The target was an SH3 domain-containing protein from Sphingomonadales, possibly a single domain of it: MKNSDISSALATPPPSSGPARKSFALQGRTARLDPRTNAVRPDLADVRLAEYVFAPHYAAPLSYRTNAPATLREGRRPDSAVLAELKAGEAFEVLELAGGHAWGIAPLLGLVGYCDAALLEKVQ

The starting binder was a nanobody, numbered sequentially along its chain: QLQLVESGGGLVQAGGSLRLSCTASGSTDGMGWFRQGPGKEREFVAVINVSSGRTYYVDSVKGRFTISRDNAKNTLYLQMNSLKSEDTAVYYCAARPKGGYFWIYWGKGTRVTVSS

Predicted starting complex, target first:
């Protein structure tokens, strides 16, 4: 019942536009991804990166949008470096909600970071 | 697939300027400049969304570097002014394909050395 479902998160197939894993041939895939431009952390990565990186856990993105202008930062802390200012109504793909913060992707910009979860609303 | 060719690197004195260029062989949704300094990981420098023209910079280059794109030539530029020794790196052009989310296409890099 509660502890038996482990892997339902793999519902979204990867985009077909990326290079195949065999053609990529382990070239730089493990140490070279900038977390500001690729949804990868030591503990969690976007499931669409599963053929490029190893991570302990993967998440499928959920579609959100900003309900007001929002700051995208490199980390959760208020002194974390600013990556971008998102406009109200801008798409944001959420990979994790925790501690009042969302970690995810601003897909129009190709940037990855944290923003205030209160400034996001789920898209139906 | 998509090929990216950089040019414009070289040796320059601190306080000087350089302009990097990168020509793409096909359509992209985003282009950007990344760099790898001696003994460091590759890092984001500046990105541009192709359709909107919106640009974003890492804090350390803000106000000194300008990313721009000539859509007719499929060419990305990085104007680097007020160069510092910390800007010494191999600079890579990168692209996100149309419909893609990730920086998959990379040029071979062009070396920038800033001397005092």
């Amino acid at each position: 019942m509660k502890n038996s479902d482990i892997s339902s998160a793999l519902a979204t197939p990867p985009p077909s536009s990326g290079p195949a894993r065999k053609s990529f041939a382990l070239q730089g895939r493990t140490a070279r991804l900038d977390p500001r431009t690729n949804a990868v952390r030591p503990d969690l990565a976007d499931v669409r990166l599963a053929e490029y990186v190893f991570a302990p856990h993967y998440a499928a993105p959920l579609s959100y949008r900003t309900n007001a202008p929002a700051t995208l930062r490199e980390g959760r802390r208020p002194d974390s470096a600013v990556l971008a200012e998102l406009k109200a109504g801008e798409a944001f793909e959420v990979l994790e909600l925790a501690g009042g913060h969302a970690w995810g992707i601003a897909p129009l910009l190709g940037l990855v970071g944290y923003c205030d979860a209160a400034l996001l609303e789920k898209v139906q | 697939q998509l090929q990216l060719v950089e040019s414009g690197g070289g040796l320059v004195q601190a306080g000087g300027s350089l302009r990097l260029s990168c020509t793409a062989s096909g359509s992209t949704d985003g282009m950007g400049w990344f760099r790898q300094g001696p003994g460091k990981e590759r890092e984001f420098v500046a990105v541009i969304n192709v359709s909107s023209g919106r640009t974003y910079y890492v804090d350390s280059v803000k106000g000194r570097f300008t990313i721009s794109r000539d859509n007719a030539k499929n060419t990305l530029y990085l104007q680097m002014n007020s160069l510092k020794s910390e800007d010494t790196a191999v600079y890579y052009c990168a692209a996100r394909p149309k419909g893609g989310y990730f920086w998959i296409y990379w040029g071979k890099g062009t070396r920038v050395t800033v001397s005092s």

All structures and binding outcomes were computed from modelled interfaces, not measured.

## Trial 1: R96T and Y101I

Against the target, the R96T/Y101I form was predicted to perform worse than the starting nanobody, which remained the working design. The binder's Arg96 had rested against target Gly110, and its Tyr101 against target Arg48. Both replacements shortened the side chain, which may have put those surfaces out of reach. However, the variant could not be placed reliably, and the two effects could not be separated.

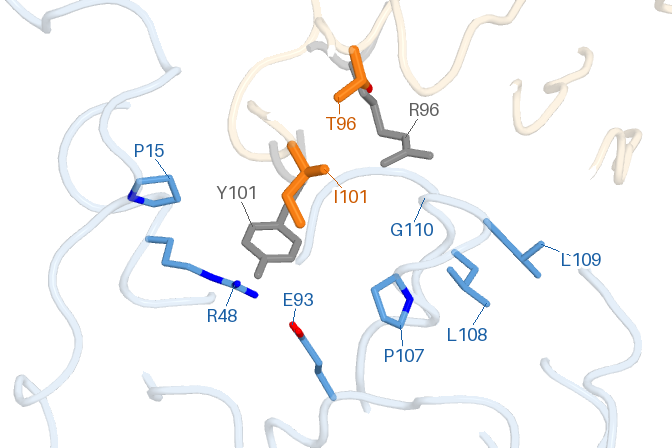
R96T and Y101I laid onto the earlier pose, with old side chains gray, new ones orange, and target residues, including Arg48 and Gly110, blue. Dashes in these pictures mark polar contacts in a single prediction; a bond that most other predictions lack is treated as absent in the text.

## Trial 2: W103T

With W103T, predicted binding deteriorated relative to the working design. The binder's Trp103 had lain against target Thr37 and hydrogen-bonded to the backbone of target Gly110. No dependable pose emerged with threonine, which was probably too small to provide both a broad surface and a donor at that distance. Tryptophan stayed.

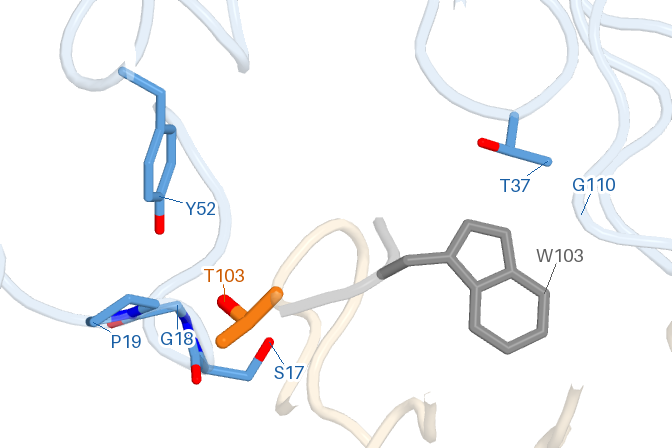
W103T laid onto the earlier pose, near target Thr37 and Gly110.

## Trial 3: I104F and Y105F

I104F and Y105F together gave what was predicted to be a better binder than the working design. Neither original residue had touched the target steadily. In a shifted pose, the binder's Phe104 met target Pro14, Phe105 remained without a steady partner, and Tyr56 gained a hydrogen bond to the backbone of target Glu85. Aromatic rings pair well with proline, but the gain could have come from either replacement or from the shift. Both were carried forward.

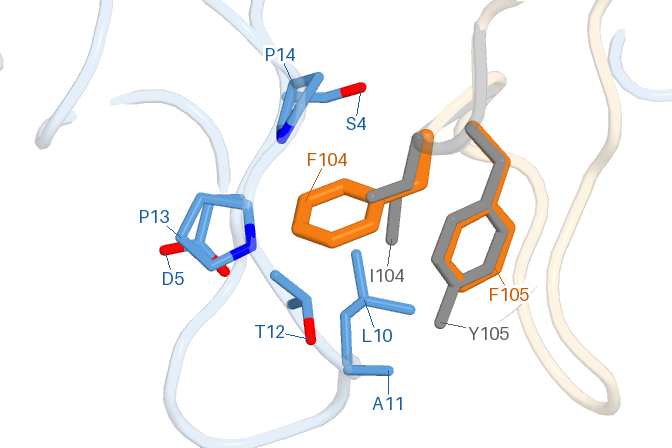
I104F and Y105F, with the old binder laid onto the new pose, near target Pro13 and Pro14.

## Trial 4: Y101F

With Y101F, the modelled affinity for the target fell. The binder's Phe101 kept the tyrosine's contact with target Arg48 and added target Ile105, but the pose moved. Binder Glu43 lost its salt bridge to target Arg36, and backbone hydrogen bonds disappeared between binder Phe44 and target Asp34 and between binder Tyr56 and target Glu85. These losses apparently outweighed the extra local packing, and Tyr101 was retained.

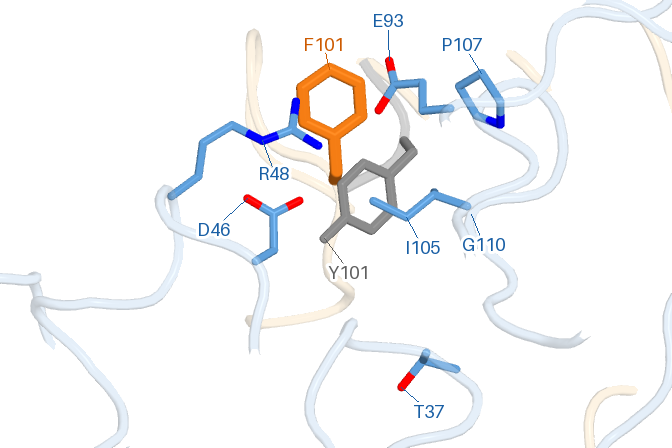
Y101F among target Arg48, Glu93, Ile105 and Pro107.

## Trial 5: S52D

The S52D change helped predicted binding greatly. The binder's Ser52 had made no lasting contact, whereas Asp52 formed a salt bridge with target Lys87 as the pose adjusted. That lysine also lay near binder Arg54, so the carboxylate may have both added an attraction and eased the repulsion between positive charges. S52D joined I104F and Y105F in the working design.

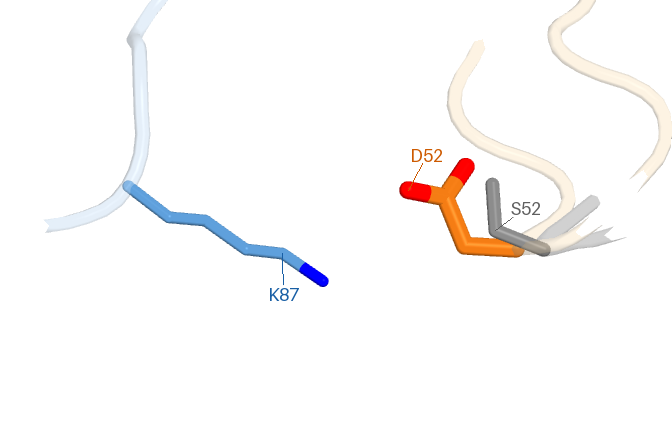
S52D beside target Lys87.

## Trial 6: F102W and W103M

According to the prediction, F102W and W103M made the binder far worse at holding the target. Its Phe102 had sat against target Arg48 and Leu49, while Trp103 covered target Thr37 and Gly110 and bonded to the latter's backbone. The variant had no trustworthy pose and was dropped. Methionine cannot donate the indole's hydrogen bond, and the larger ring at 102 may have been crowded, so either could have contributed.

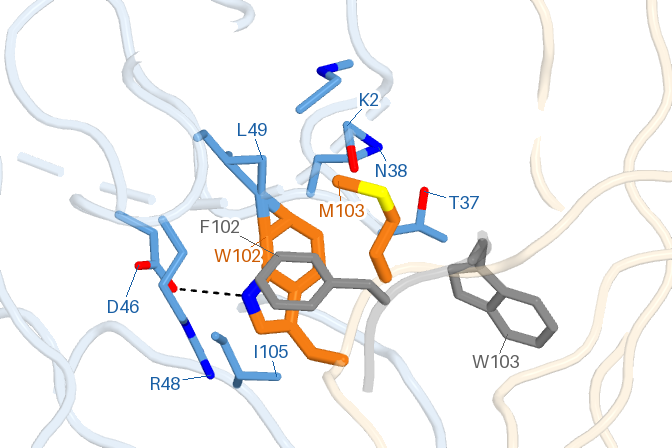
F102W and W103M with target Thr37, Arg48 and Leu49.

## Trial 7: D52Y, G100W and W103S

The D52Y/G100W/W103S form performed far worse than the working design in the prediction. It gave up the binder's charge partner for target Lys87 and the indole that met target Thr37 and Gly110. It also added bulk at binder Gly100, which had no steady contact. With no reliable placement, the damage could not be apportioned, and none of the three was kept.

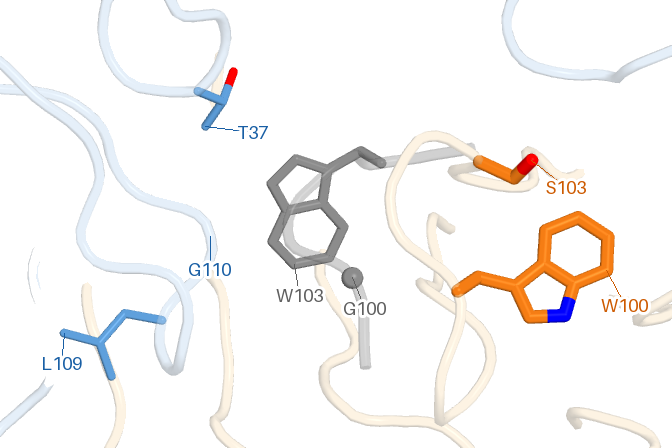
G100W and W103S laid onto the earlier pose, near target Thr37, Leu109 and Gly110.

## Trial 8: F102W and W103T

With F102W and W103T, computed binding deteriorated sharply. The modelling settled on no convincing arrangement to replace binder Phe102 on target Arg48 and Leu49, or binder Trp103 on target Thr37 and Gly110. W103T had already been unfavorable alone, so this rejected pair said little about tryptophan at 102.

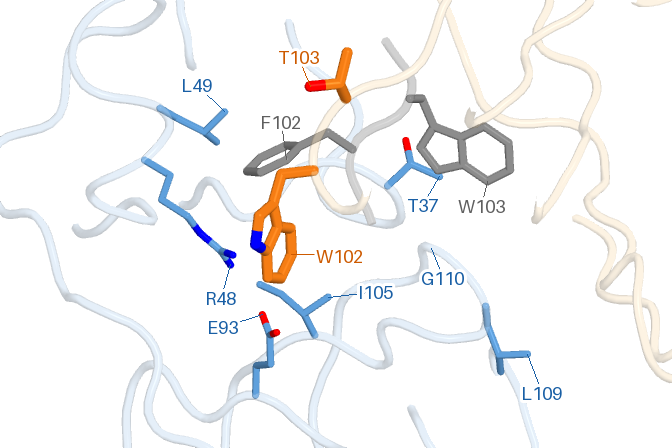
F102W and W103T laid onto the earlier pose, near target Thr37, Arg48, Leu49 and Gly110.

## Trial 9: R54L, R96W and F102Q

R54L, R96W and F102Q yielded what was expected to be a much poorer binder. Binder Arg54 had formed a salt bridge with target Glu90, bonded to the Glu85 backbone, and leaned on Lys87 and Leu109. Binder Arg96 had bonded to the backbones of target Pro107 and Leu108, and binder Phe102 had covered target Arg48 and Leu49. The variant's position was uncertain, and it was discarded. Losing long hydrogen-bond donors along with a hydrophobic ring plausibly weakened several patches at once.

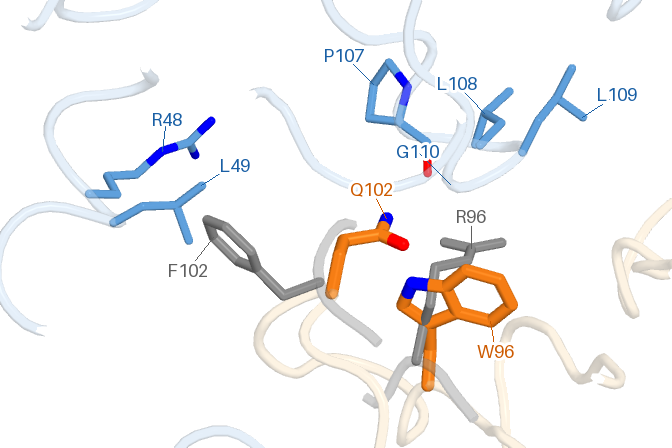
R96W and F102Q laid onto the earlier pose, near target Arg48, Leu49, Pro107 and Leu108.

## Trial 10: F104I

With F104I, a return to the starting residue, predicted affinity fell. In the working design, binder Phe104 no longer had a steady contact, and Ile104 only grazed target Tyr52. The pose shifted, and a salt bridge between binder Glu41 and target Arg32 was lost. Local contacts did not explain the decline, which suggested an indirect effect on how the binder sat. Phe104 stayed.

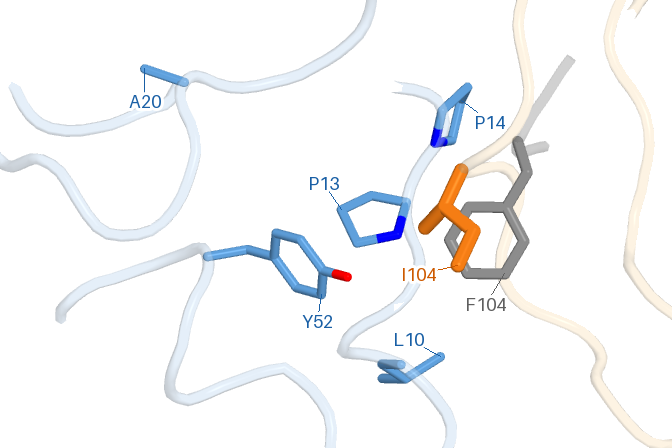
F104I with target Leu10, Pro13, Pro14 and Tyr52.

## Trial 11: W103Y

The W103Y change hurt modelled binding severely. The binder's Tyr103 still touched target Gly110, but it lost Thr37 and hydrogen-bonded to the backbone of Leu109 instead of Gly110. Binder Asn49 also lost its bond to the backbone of target Leu108. An aromatic ring with a donor was not enough, implying that the indole's particular shape and donor position mattered. Trp103 was retained.

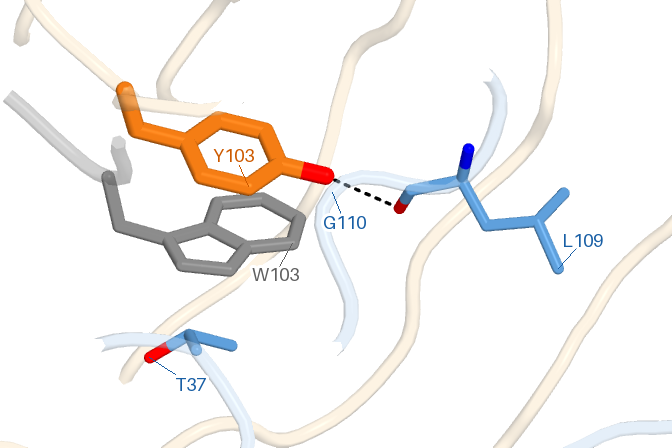
W103Y beside target Thr37, Leu109 and Gly110.

## Trial 12: Y101N and F105V

The prediction was that Y101N and F105V left the binder worse at holding the target. Its Tyr101 had nestled against target Arg48, Ile105 and Pro107, whereas Asn101 merely brushed Arg48, Glu93 and Pro107. Binder Phe105 had by now reached target Pro19, a contact valine did not keep. The pose moved, and binder Asn49 lost its bond to target Leu108. Reduced nonpolar packing at either position was a plausible cause, and neither replacement was kept.

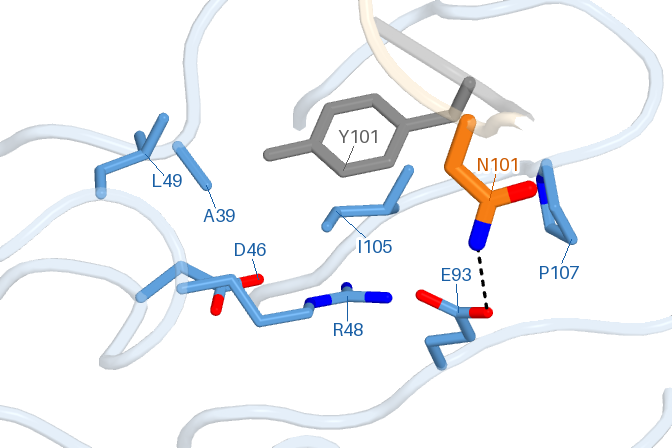
Y101N among target Arg48, Glu93, Ile105 and Pro107.

## Trial 13: N49S and Y56F

N49S and Y56F gave a binder predicted to be about on par with the working design. Its Ser49 preserved the hydrogen bond to the backbone of target Leu108. Its Phe56 stayed against target Ala84, Leu109 and Leu111 but, lacking a hydroxyl, lost the bond to Glu85. Elsewhere, binder Phe104 gained contact with target Tyr52, while binder Glu41 lost its salt bridge to target Arg32. The ring at 56 seemed to matter more than its hydroxyl, although gains and losses may have cancelled. The working design was unchanged.

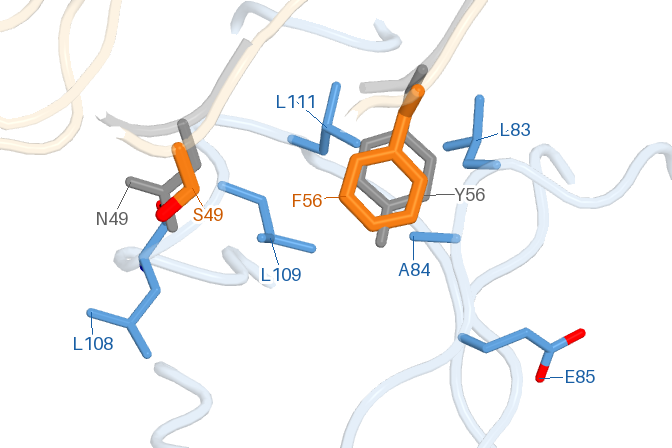
N49S and Y56F with target Ala84, Glu85, Leu108, Leu109 and Leu111.

## Trial 14: R54K and F105Y

Against the target, the R54K/F105Y form was computed to perform far worse than the working design. The binder adopted a different pose, in which Lys54 kept none of the arginine's contacts with target Glu85, Lys87, Glu90 and Leu109, and binder Tyr105 did not hold target Pro19. Positive charge alone may not substitute for arginine's flat, multiply bonding tip, but the new hydroxyl at 105 could also have been responsible. Both were rejected.

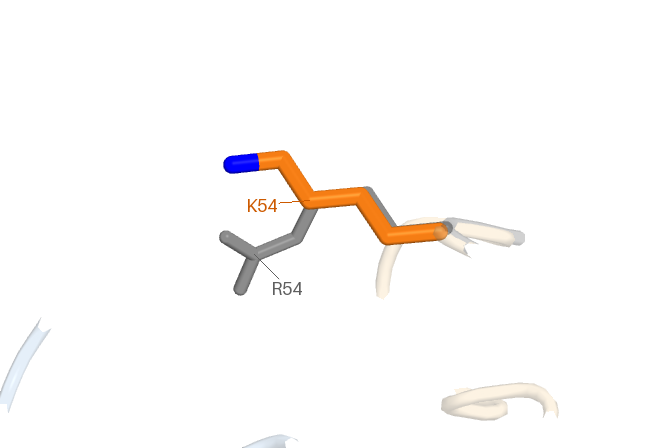
R54K, with the old binder laid onto the new pose and no target residue near enough to draw.

## Trial 15: D52Y and Y101L

With D52Y and Y101L, expected affinity fell steeply. Binder Asp52 had paired with target Lys87, and binder Tyr101 had rested on target Arg48, Ile105 and Pro107. The variant could not be positioned with confidence and was set aside. Given the earlier benefit of S52D, the missing charge was a likely contributor, while the leucine's role remained unresolved.

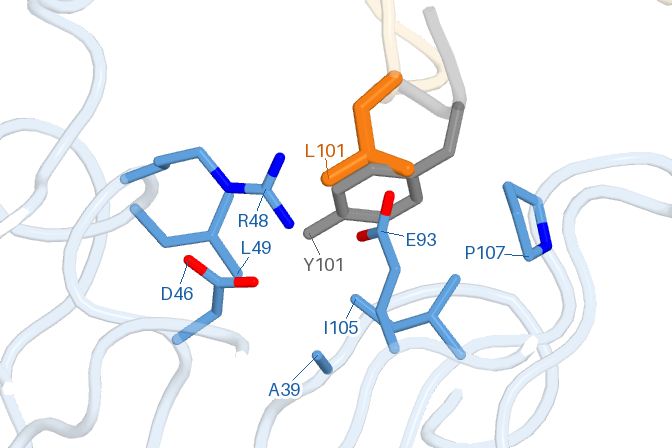
Y101L among target Arg48, Leu49, Ile105 and Pro107.

## Trial 16: N49D, Y101V and F104I

The combination of N49D, Y101V and F104I helped predicted binding. The binder's Asp49 lay against target Leu109, replacing the asparagine's bond to the Leu108 backbone. Binder Val101 kept only target Pro107 of the tyrosine's partners, and binder Ile104 met target Ala9, where phenylalanine had lacked a steady contact. These contacts did not clearly explain the gain. F104I had been unfavorable alone, so its effect either depended on its companions or was outweighed by them. All three were carried forward.

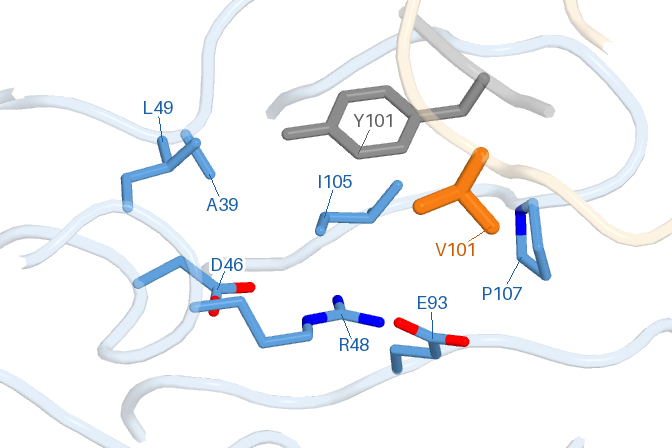
Y101V among target Arg48, Ile105 and Pro107.

## The final design and the target's preferences

The best design came from trial 16 and was predicted to bind far better than the start, with moderate confidence in its modelled interface. It carried N49D, S52D, Y101V and Y105F, with position 104 back at isoleucine.

Final sequence: QLQLVESGGGLVQAGGSLRLSCTASGSTDGMGWFRQGPGKEREFVAVIDVSDGRTYYVDSVKGRFTISRDNAKNTLYLQMNSLKSEDTAVYYCAARPKGGVFWIFWGKGTRVTVSS

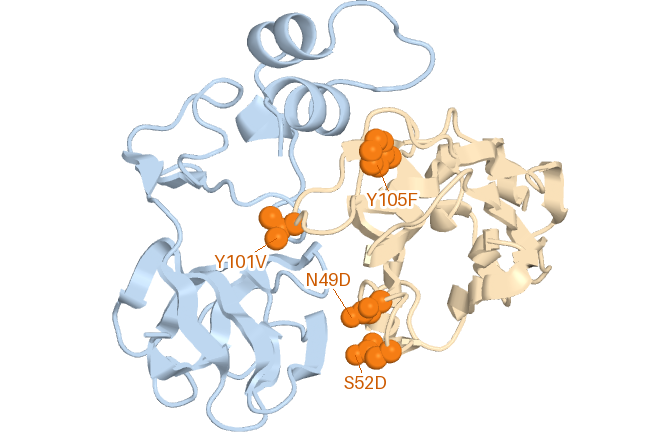
The whole final complex, with the target pale blue, the binder pale orange, and side chains that differ from the start as orange spheres.

The predictions most clearly favored aspartate at binder position 52, opposite target Lys87, and tryptophan at 103, spanning target Thr37 and Gly110. On the weaker evidence of combined replacements, they favored arginine at 54 for target Glu90, arginine at 96 for the backbone of target Pro107 and Leu108, and phenylalanine at 102 for target Arg48 and Leu49. Either tyrosine or phenylalanine at 56 appeared to suit the nonpolar patch around target Ala84 and Leu109. The binder's Phe34, Glu43, Phe44 and Val47 together engaged target Asp34, Arg36, Thr37 and Leu111, but were never varied.

Binder positions 49, 101 and 104 allowed more latitude, with a small polar or acidic residue at 49, and branched hydrophobic residues at 101 and 104 that were favored only in the final combination. The predictions argued against replacing Trp103, even with tyrosine, against combinations that removed Asp52 or the arginines at 54 and 96, and against accepting extra local packing at the cost of salt bridges and backbone hydrogen bonds elsewhere.